Designing a nanobody against a bacterial FMN hydrolase

The target is a bacterial FMN hydrolase, also described as a 5-amino-6-(5-phospho-D-ribitylamino)uracil phosphatase. The site is a mostly helical surface where arginines and glutamates lie among prolines, leucines and an isoleucine.

Target sequence: MIHRAVIFDLGGVVLGSPLHAIAAYERELGIAEGFVNRRVAESGAQGAWARLERGELEMERFFREFESECATAGAAIDAREMFERMSEATLPRPEMIEAIRRIRGSGLRAAALTNNWVSEGEPARELAPLFDVFIESSVVGLRKPDPRIYRLACERLGVEPPEAAFLDDIGSNLKAARALGMATIKVVDPGQALRELERLLGLRLLG

Starting nanobody, 113 residues: QVQLVESGGGLVQPGRSLRLSCAASGYTLSGNDNAWYRQAPGKQRELVASIIGSRYTIYADSVKGRFTISRDNGKNTVYLQMNSLKPEDTAVYYCNVDAGRYWGQGTQVTVSS

In silico complex, binder last:
Amino acid sequence: MIHRAVIFDLGGVVLGSPLHAIAAYERELGIAEGFVNRRVAESGAQGAWARLERGELEMERFFREFESECATAGAAIDAREMFERMSEATLPRPEMIEAIRRIRGSGLRAAALTNNWVSEGEPARELAPLFDVFIESSVVGLRKPDPRIYRLACERLGVEPPEAAFLDDIGSNLKAARALGMATIKVVDPGQALRELERLLGLRLLG
Amino acid sequence: QVQLVESGGGLVQPGRSLRLSCAASGYTLSGNDNAWYRQAPGKQRELVASIIGSRYTIYADSVKGRFTISRDNGKNTVYLQMNSLKPEDTAVYYCNVDAGRYWGQGTQVTVSS
Repeated sequence: MIHRAVIFDLGGVVLGSPLHAIAAYERELGIAEGFVNRRVAESGAQGAWARLERGELEMERFFREFESECATAGAAIDAREMFERMSEATLPRPEMIEAIRRIRGSGLRAAALTNNWVSEGEPARELAPLFDVFIESSVVGLRKPDPRIYRLACERLGVEPPEAAFLDDIGSNLKAARALGMATIKVVDPGQALRELERLLGLRLLG
Repeated sequence: QVQLVESGGGLVQPGRSLRLSCAASGYTLSGNDNAWYRQAPGKQRELVASIIGSRYTIYADSVKGRFTISRDNGKNTVYLQMNSLKPEDTAVYYCNVDAGRYWGQGTQVTVSS
């Protein structure tokens, strides 16, 4: 398939990953590794985290509800503190930004597709000029891995899903993109991801 | 139509300073992606510095602490202040805007005794 567009996650892809900050916080509190991620996964679409990412909760309400969810599951956390640590970990990755510039300079289109929340959205919008399309879950009221947000991204890019490549660090998000026929690249680190993307696109994105 | 005009290059001795300017017409620099690249003889073009939106700046490791990118929105002009110049900074410097889309013709910077 000839690809005409690339869709990027932000956190853990264009930006540093918050997951290490969460894990470090869990270790500091002495709670089981992966506790927060399991809570988010088990609460699903009705949980506080998913509702925050769809723009359905304000941050203060989210902190209380998520702390309650965690307490019910056996751990007391300070959600505000955890979110501050996550924010501090999410710095721009220069090699990913340069790759986006090369993709657009070659005539392909680039989009961002990020699960975020309202207060996070304002800083992330500073990156919008790098992309042809910039989609925030908290703005559109849909979140990955809901197929509708991927179709929205493709619609705004003017492509069909098989004409797009999708980069994310979360397996369930990649699975949903594959189900729509997108090429997918799981991001472990920028070098690995960009080498895979170079092979897919026939472009030089590294160096 | 977009036009980018670089200026401010020249021949200077090591340790001196230069300020490069890129004046844009047909494209608004404020709130967008603006960058300086350079290309030395026999080498590939490399990013020197960029300013993205209103707050994100990125510098190549080789220039951190010596070069500063800035923008004057009233003049629609992006600058590169280059201090403590080294022979290794010798290159043609190019202005780039709109995430790789538009390029200036370049201005030569030569740092030599």

Numbering runs sequentially along each chain and follows no antibody scheme. The site takes in two stretches of the target, Pro92 to Gly105 and Gly121 to Leu130. All structures here are modelled, and every effect on binding is a computational judgment of the interface, with nothing measured. Each step makes a mutation in the current lead, which at first is the starting nanobody.

What does S54N do in CDR2? Predicted affinity stays about the same. Binder Ser54 makes both a backbone and a side-chain hydrogen bond with target Glu126, and asparagine keeps only the first. The side-chain bond appears dispensable, but with nothing gained, serine stays.

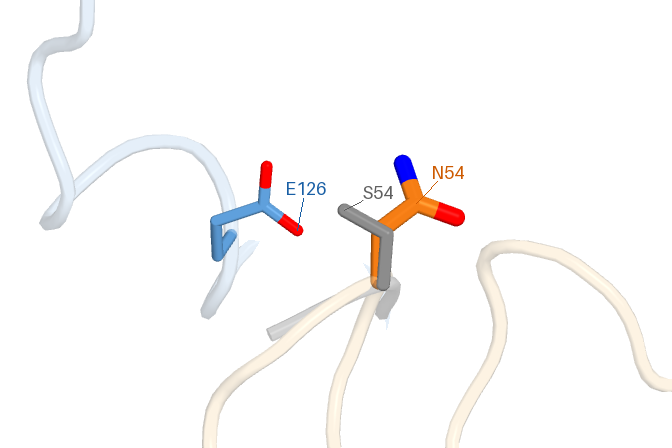
S54N beside target Glu126, with the old side chain in gray, the new one in orange and the target in blue. Here and below, any dashes link polar atoms that lie close in one sampled model; the description keeps to bonds found in a majority of the models.

How does D33N fare in CDR1? Predicted affinity decreases sharply. Binder Asp33 forms a salt bridge with target Arg101 and rests against Leu130, whereas the mutant cannot be placed reliably on the target. Asparagine has nearly the same shape without the charge, so the charge is probably what matters.

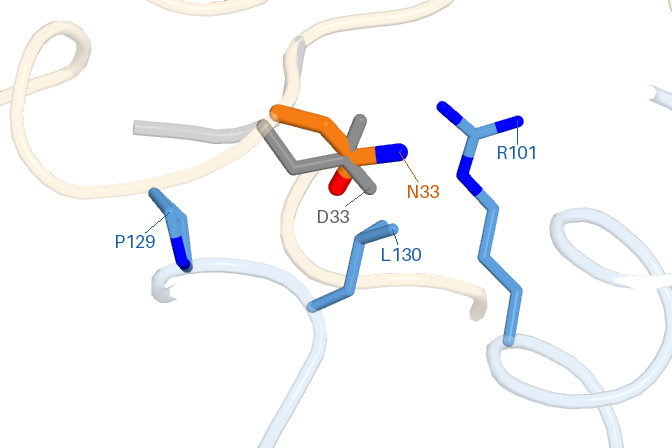
D33N overlaid on the current lead's pose, with target Arg101, Pro129 and Leu130.

What if R101E reverses a charge in the binder's CDR3? This is predicted to diminish binding. The binder's own Arg101 sits near the similarly charged target Arg104 but forms a salt bridge with target Asp132. Glutamate might seem a natural partner for Arg104, yet it makes no lasting contact. A new contact between binder Tyr56 and target Pro123 apparently does not offset the lost bridge.

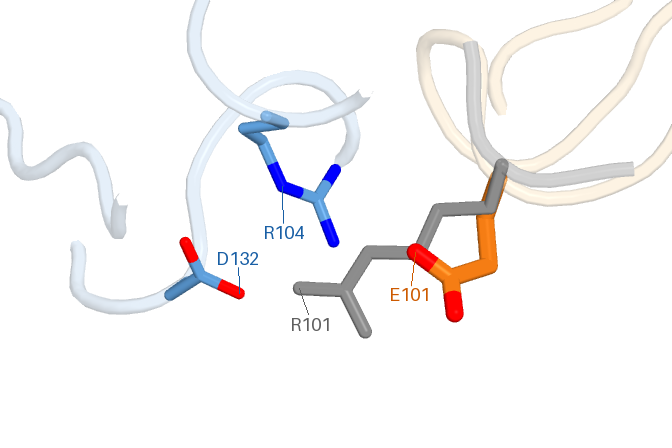
Binder mutation R101E with target Arg104 and Asp132.

What happens when G100W puts the largest side chain into CDR3? The mutation is computed to be neutral. Binder Gly100 only grazes target Arg101 and Gly105. Tryptophan lies against both, reaches Arg102 and hydrogen bonds to Glu98, while binder Ile52 gains contact with target Pro129. The contacts do not explain why so much added surface brings no benefit, and glycine stays.

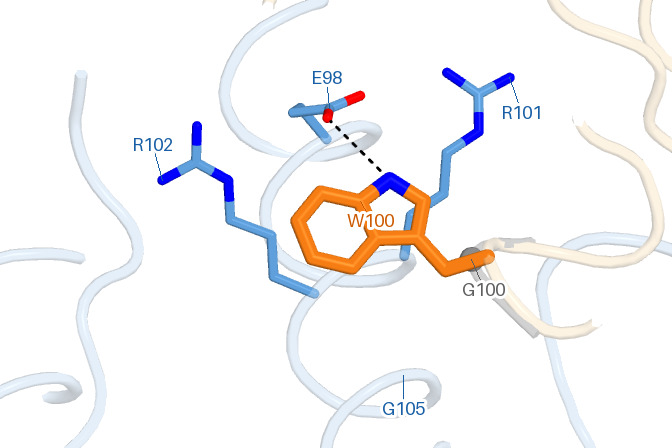
G100W with target Glu98, Arg101, Arg102 and Gly105.

How does an aromatic ring do at binder position 101, through R101Y? It is computed to be unfavorable. Tyrosine ends the like-charge pairing with target Arg104 but hardly reaches that residue, and it gives up the salt bridge to target Asp132. It seems to offer too little in exchange.

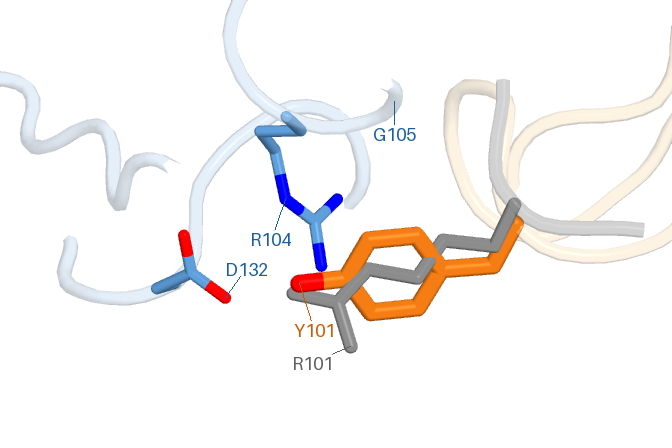
Binder mutation R101Y with target Arg104, Gly105 and Asp132.

What follows from G31P in CDR1? Predicted affinity decreases. Glycine and proline both just brush target Pro129, and binder Tyr56 even gains packing and a hydrogen bond to the backbone of target Pro123. These contacts do not account for the decline, though proline may restrict the shapes the loop can adopt.

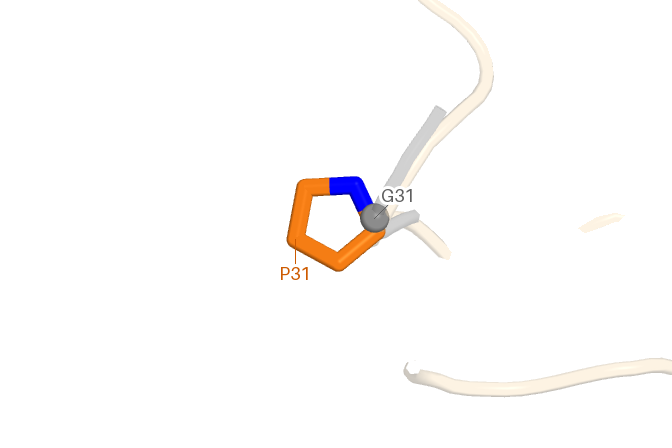
G31P in the binder, with no target residue near enough to draw.

And G31Y at the same position? Predicted binding is essentially unchanged, so glycine is kept. Tyrosine, too, only skims target Pro129. Since bulk is tolerated here, proline's effect more likely comes from its constraint on the backbone.

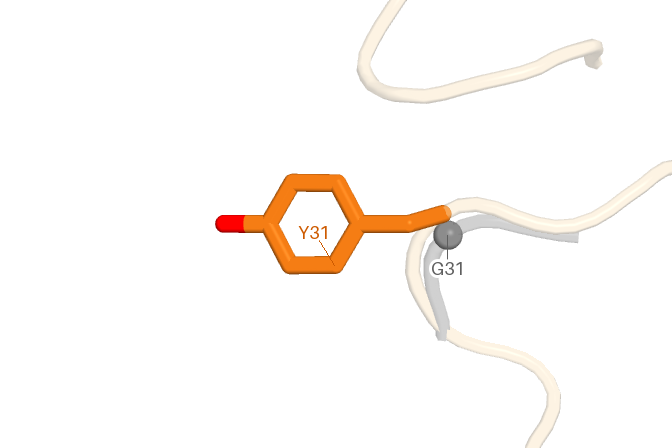
G31Y in the binder, with no target residue within drawing range.

What does Y56F, which removes a hydroxyl from CDR2, change? Predicted affinity holds level. Either ring lies against target Pro92, Glu126 and Leu127, suggesting that the aromatic surface does the work. The current lead retains tyrosine.

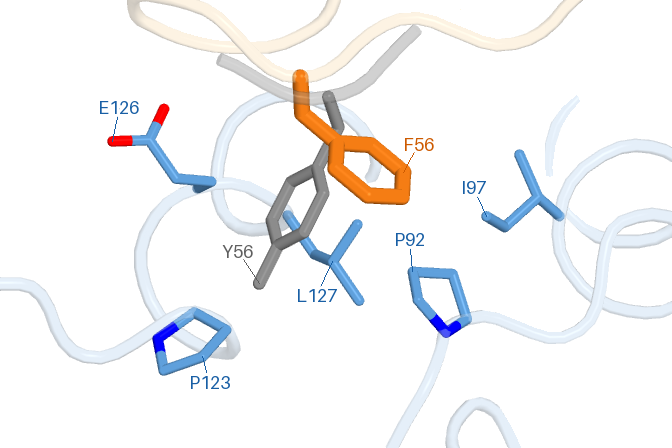
Y56F among target Pro92, Ile97, Pro123, Glu126 and Leu127.

How does I58F fare, further along CDR2? It is predicted to boost binding and becomes part of the current lead. Binder Ile58 contacts target Pro94 and Ile97, and phenylalanine keeps both while reaching Pro92. Aromatic rings sit well against prolines, so the broader side chain plausibly covers this nonpolar patch better. Binder Asp98 also gains a backbone hydrogen bond with target Arg104.

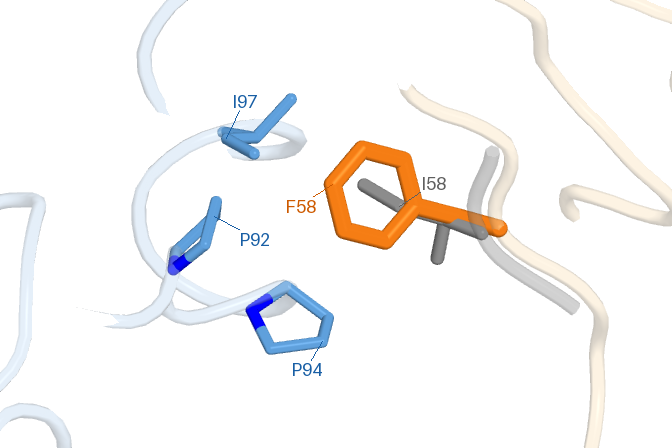
I58F with target Pro92, Pro94 and Ile97.

What about G100I in CDR3? It is computed to be strongly unfavorable. Isoleucine presses against target Arg101 and Gly105, which glycine scarcely meets. However, binder Asp98 loses its backbone hydrogen bond with target Arg104, and binder Ala99 leaves target Leu130. Tryptophan is tolerated here in the starting design, so the cause may be branching next to the backbone more than size.

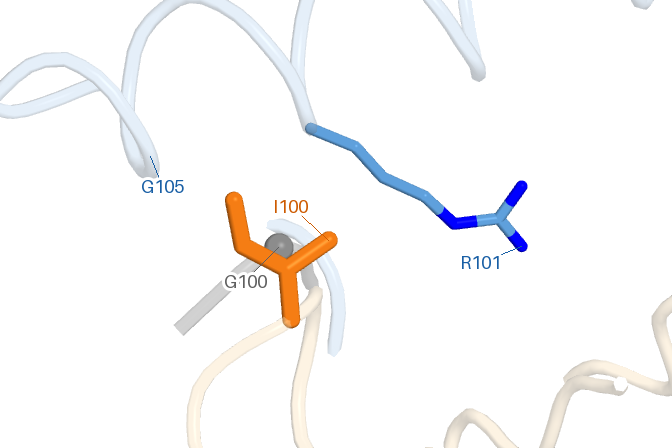
G100I with target Arg101 and Gly105.

What does N32F bring to CDR1? Predicted affinity decreases steeply. Like asparagine, phenylalanine makes only glancing contact with target Pro129, but the surrounding interface shifts. Binder Tyr37 abandons target Glu98 for a hydrogen bond to target Arg101. Binder Asp33 gains a salt bridge to target Arg104 but loses Leu130, and binder Ile52 picks up target Pro129. The ring seems to force a poorer overall fit.

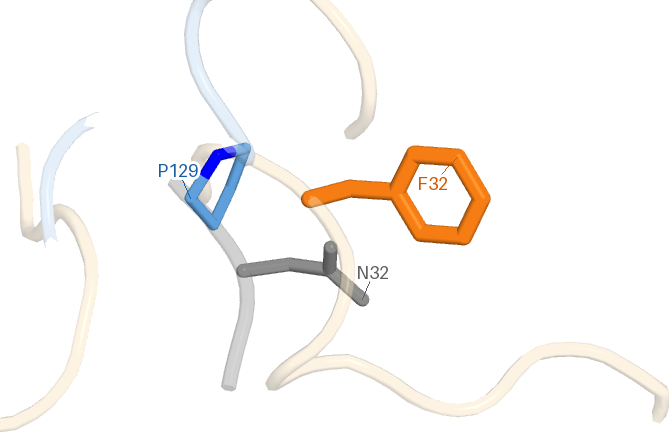
N32F beside target Pro129.

What happens when G53Y adds a ring to CDR2? This is predicted to diminish binding greatly. Binder Gly53 lightly touches target Glu126 and Pro129. Tyrosine settles against Glu126, but binder Ser54 loses its backbone hydrogen bond to that residue. Glycine may permit the loop shape behind this bond, which the neutral S54N preserves.

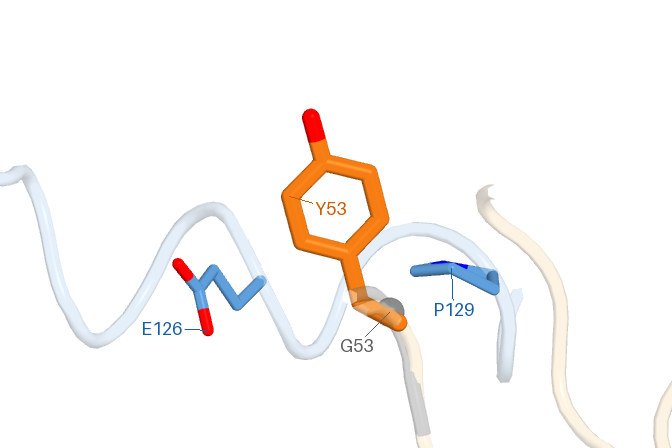
G53Y with target Glu126 and Pro129.

How does S50N do at the start of CDR2? It is computed to be highly unfavorable. Binder Ser50 hydrogen bonds to target Arg101, whereas asparagine makes only marginal contact with that arginine and Ile97. Target Arg101 bonds to binder Asn96 instead, apparently a poor substitute for the short serine hydroxyl.

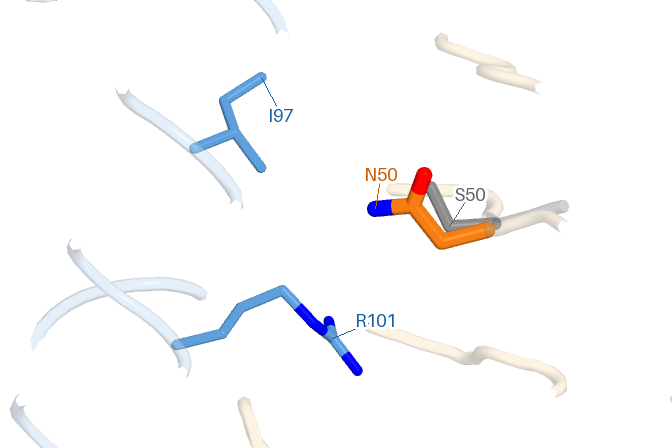
S50N with target Ile97 and Arg101.

What if R101I puts a branched, nonpolar residue in the binder's CDR3? Predicted affinity increases, and the mutation joins I58F in the current lead. Isoleucine gives up the salt bridge to target Asp132, but it replaces the like charge near target Arg104 with direct packing. Glutamate and tyrosine also remove the positive charge, so that packing is the likely difference, although those two steps precede I58F.

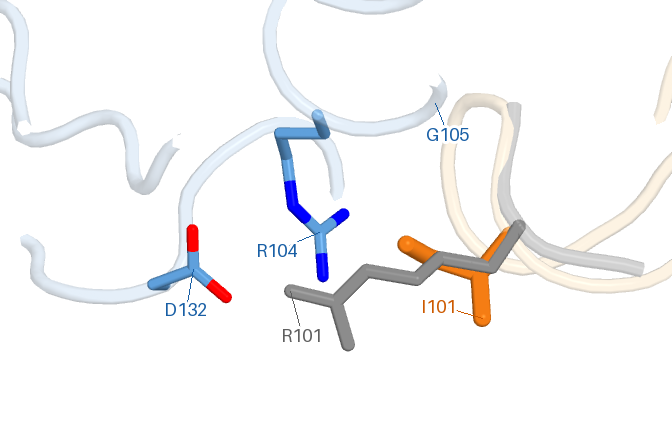
Binder mutation R101I with target Arg104, Gly105 and Asp132.

What does N32D, which adds a negative charge to CDR1, do? Predicted binding stays about where it is. In the current lead, binder Asn32 rests against target Pro129, and aspartate loosens that contact. Taken with N32F, this suggests that size matters more than charge here. Asparagine stays.

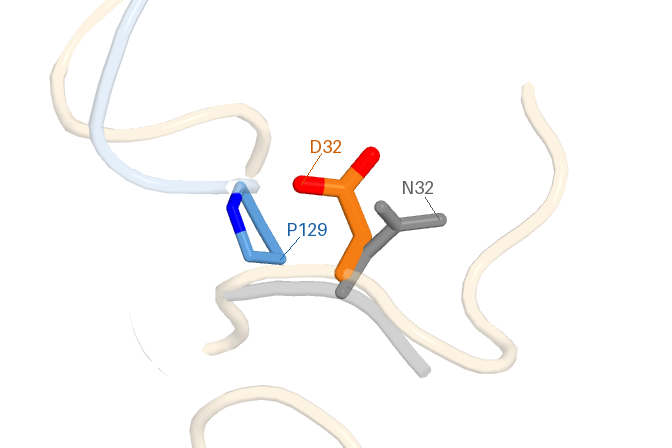
N32D beside target Pro129.

How does F58S, a change to a small polar residue in CDR2, turn out? Predicted affinity decreases. Binder Phe58 covers target Pro92, Pro94 and Ile97, while serine holds on to none of them, and binder Arg55 also loses contact with target Glu126. Serine, isoleucine and phenylalanine together suggest that this position rewards nonpolar coverage, and phenylalanine stays.

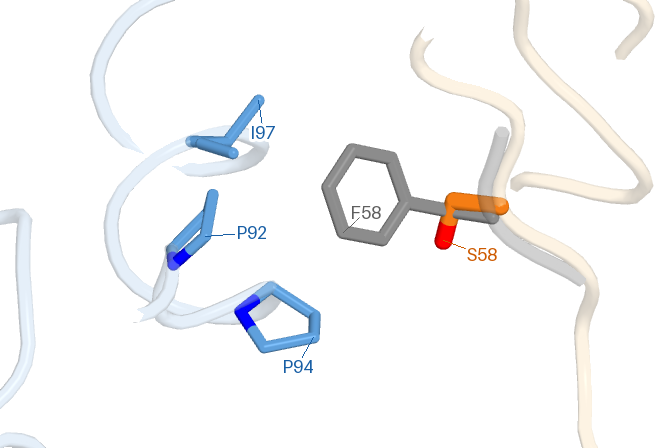
F58S with target Pro92, Pro94 and Ile97.

The best design overall carries I58F and R101I. Its interface is predicted with confidence and computed to be far more favorable than that of the starting nanobody.

Final sequence: QVQLVESGGGLVQPGRSLRLSCAASGYTLSGNDNAWYRQAPGKQRELVASIIGSRYTFYADSVKGRFTISRDNGKNTVYLQMNSLKPEDTAVYYCNVDAGIYWGQGTQVTVSS

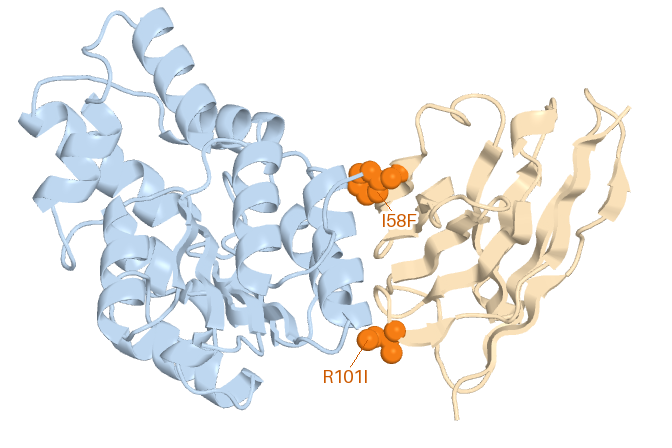
The whole final complex, with the target in pale blue, the binder in pale orange and the side chains from I58F and R101I as orange spheres.

Against this target, the predictions favor a binder that pairs with the charged residues and covers the nonpolar ones beside them. Target Arg101 calls for a negative charge at binder position 33 and a small hydrogen-bonding side chain at 50. The patch of target Pro92, Pro94 and Ile97 prefers an aromatic ring at binder position 58, next to a ring at 56 whose hydroxyl is optional. Target Arg104 is best served by isoleucine at binder position 101, alongside its salt bridge with binder Asp98. The model also pairs binder Tyr37 with target Glu98, and binder Ile52 and Ala99 with target Leu130, though no step mutates these three or Asp98.

The predictions argue against neutralizing binder Asp33, lengthening Ser50 to asparagine or shrinking Phe58. They also disfavor large rings at binder positions 32 and 53, proline at 31, isoleucine at 100, and glutamate or tyrosine at 101. Added packing is no guarantee of a predicted gain, and it is best avoided where it costs the backbone hydrogen bonds of binder Ser54 or Asp98.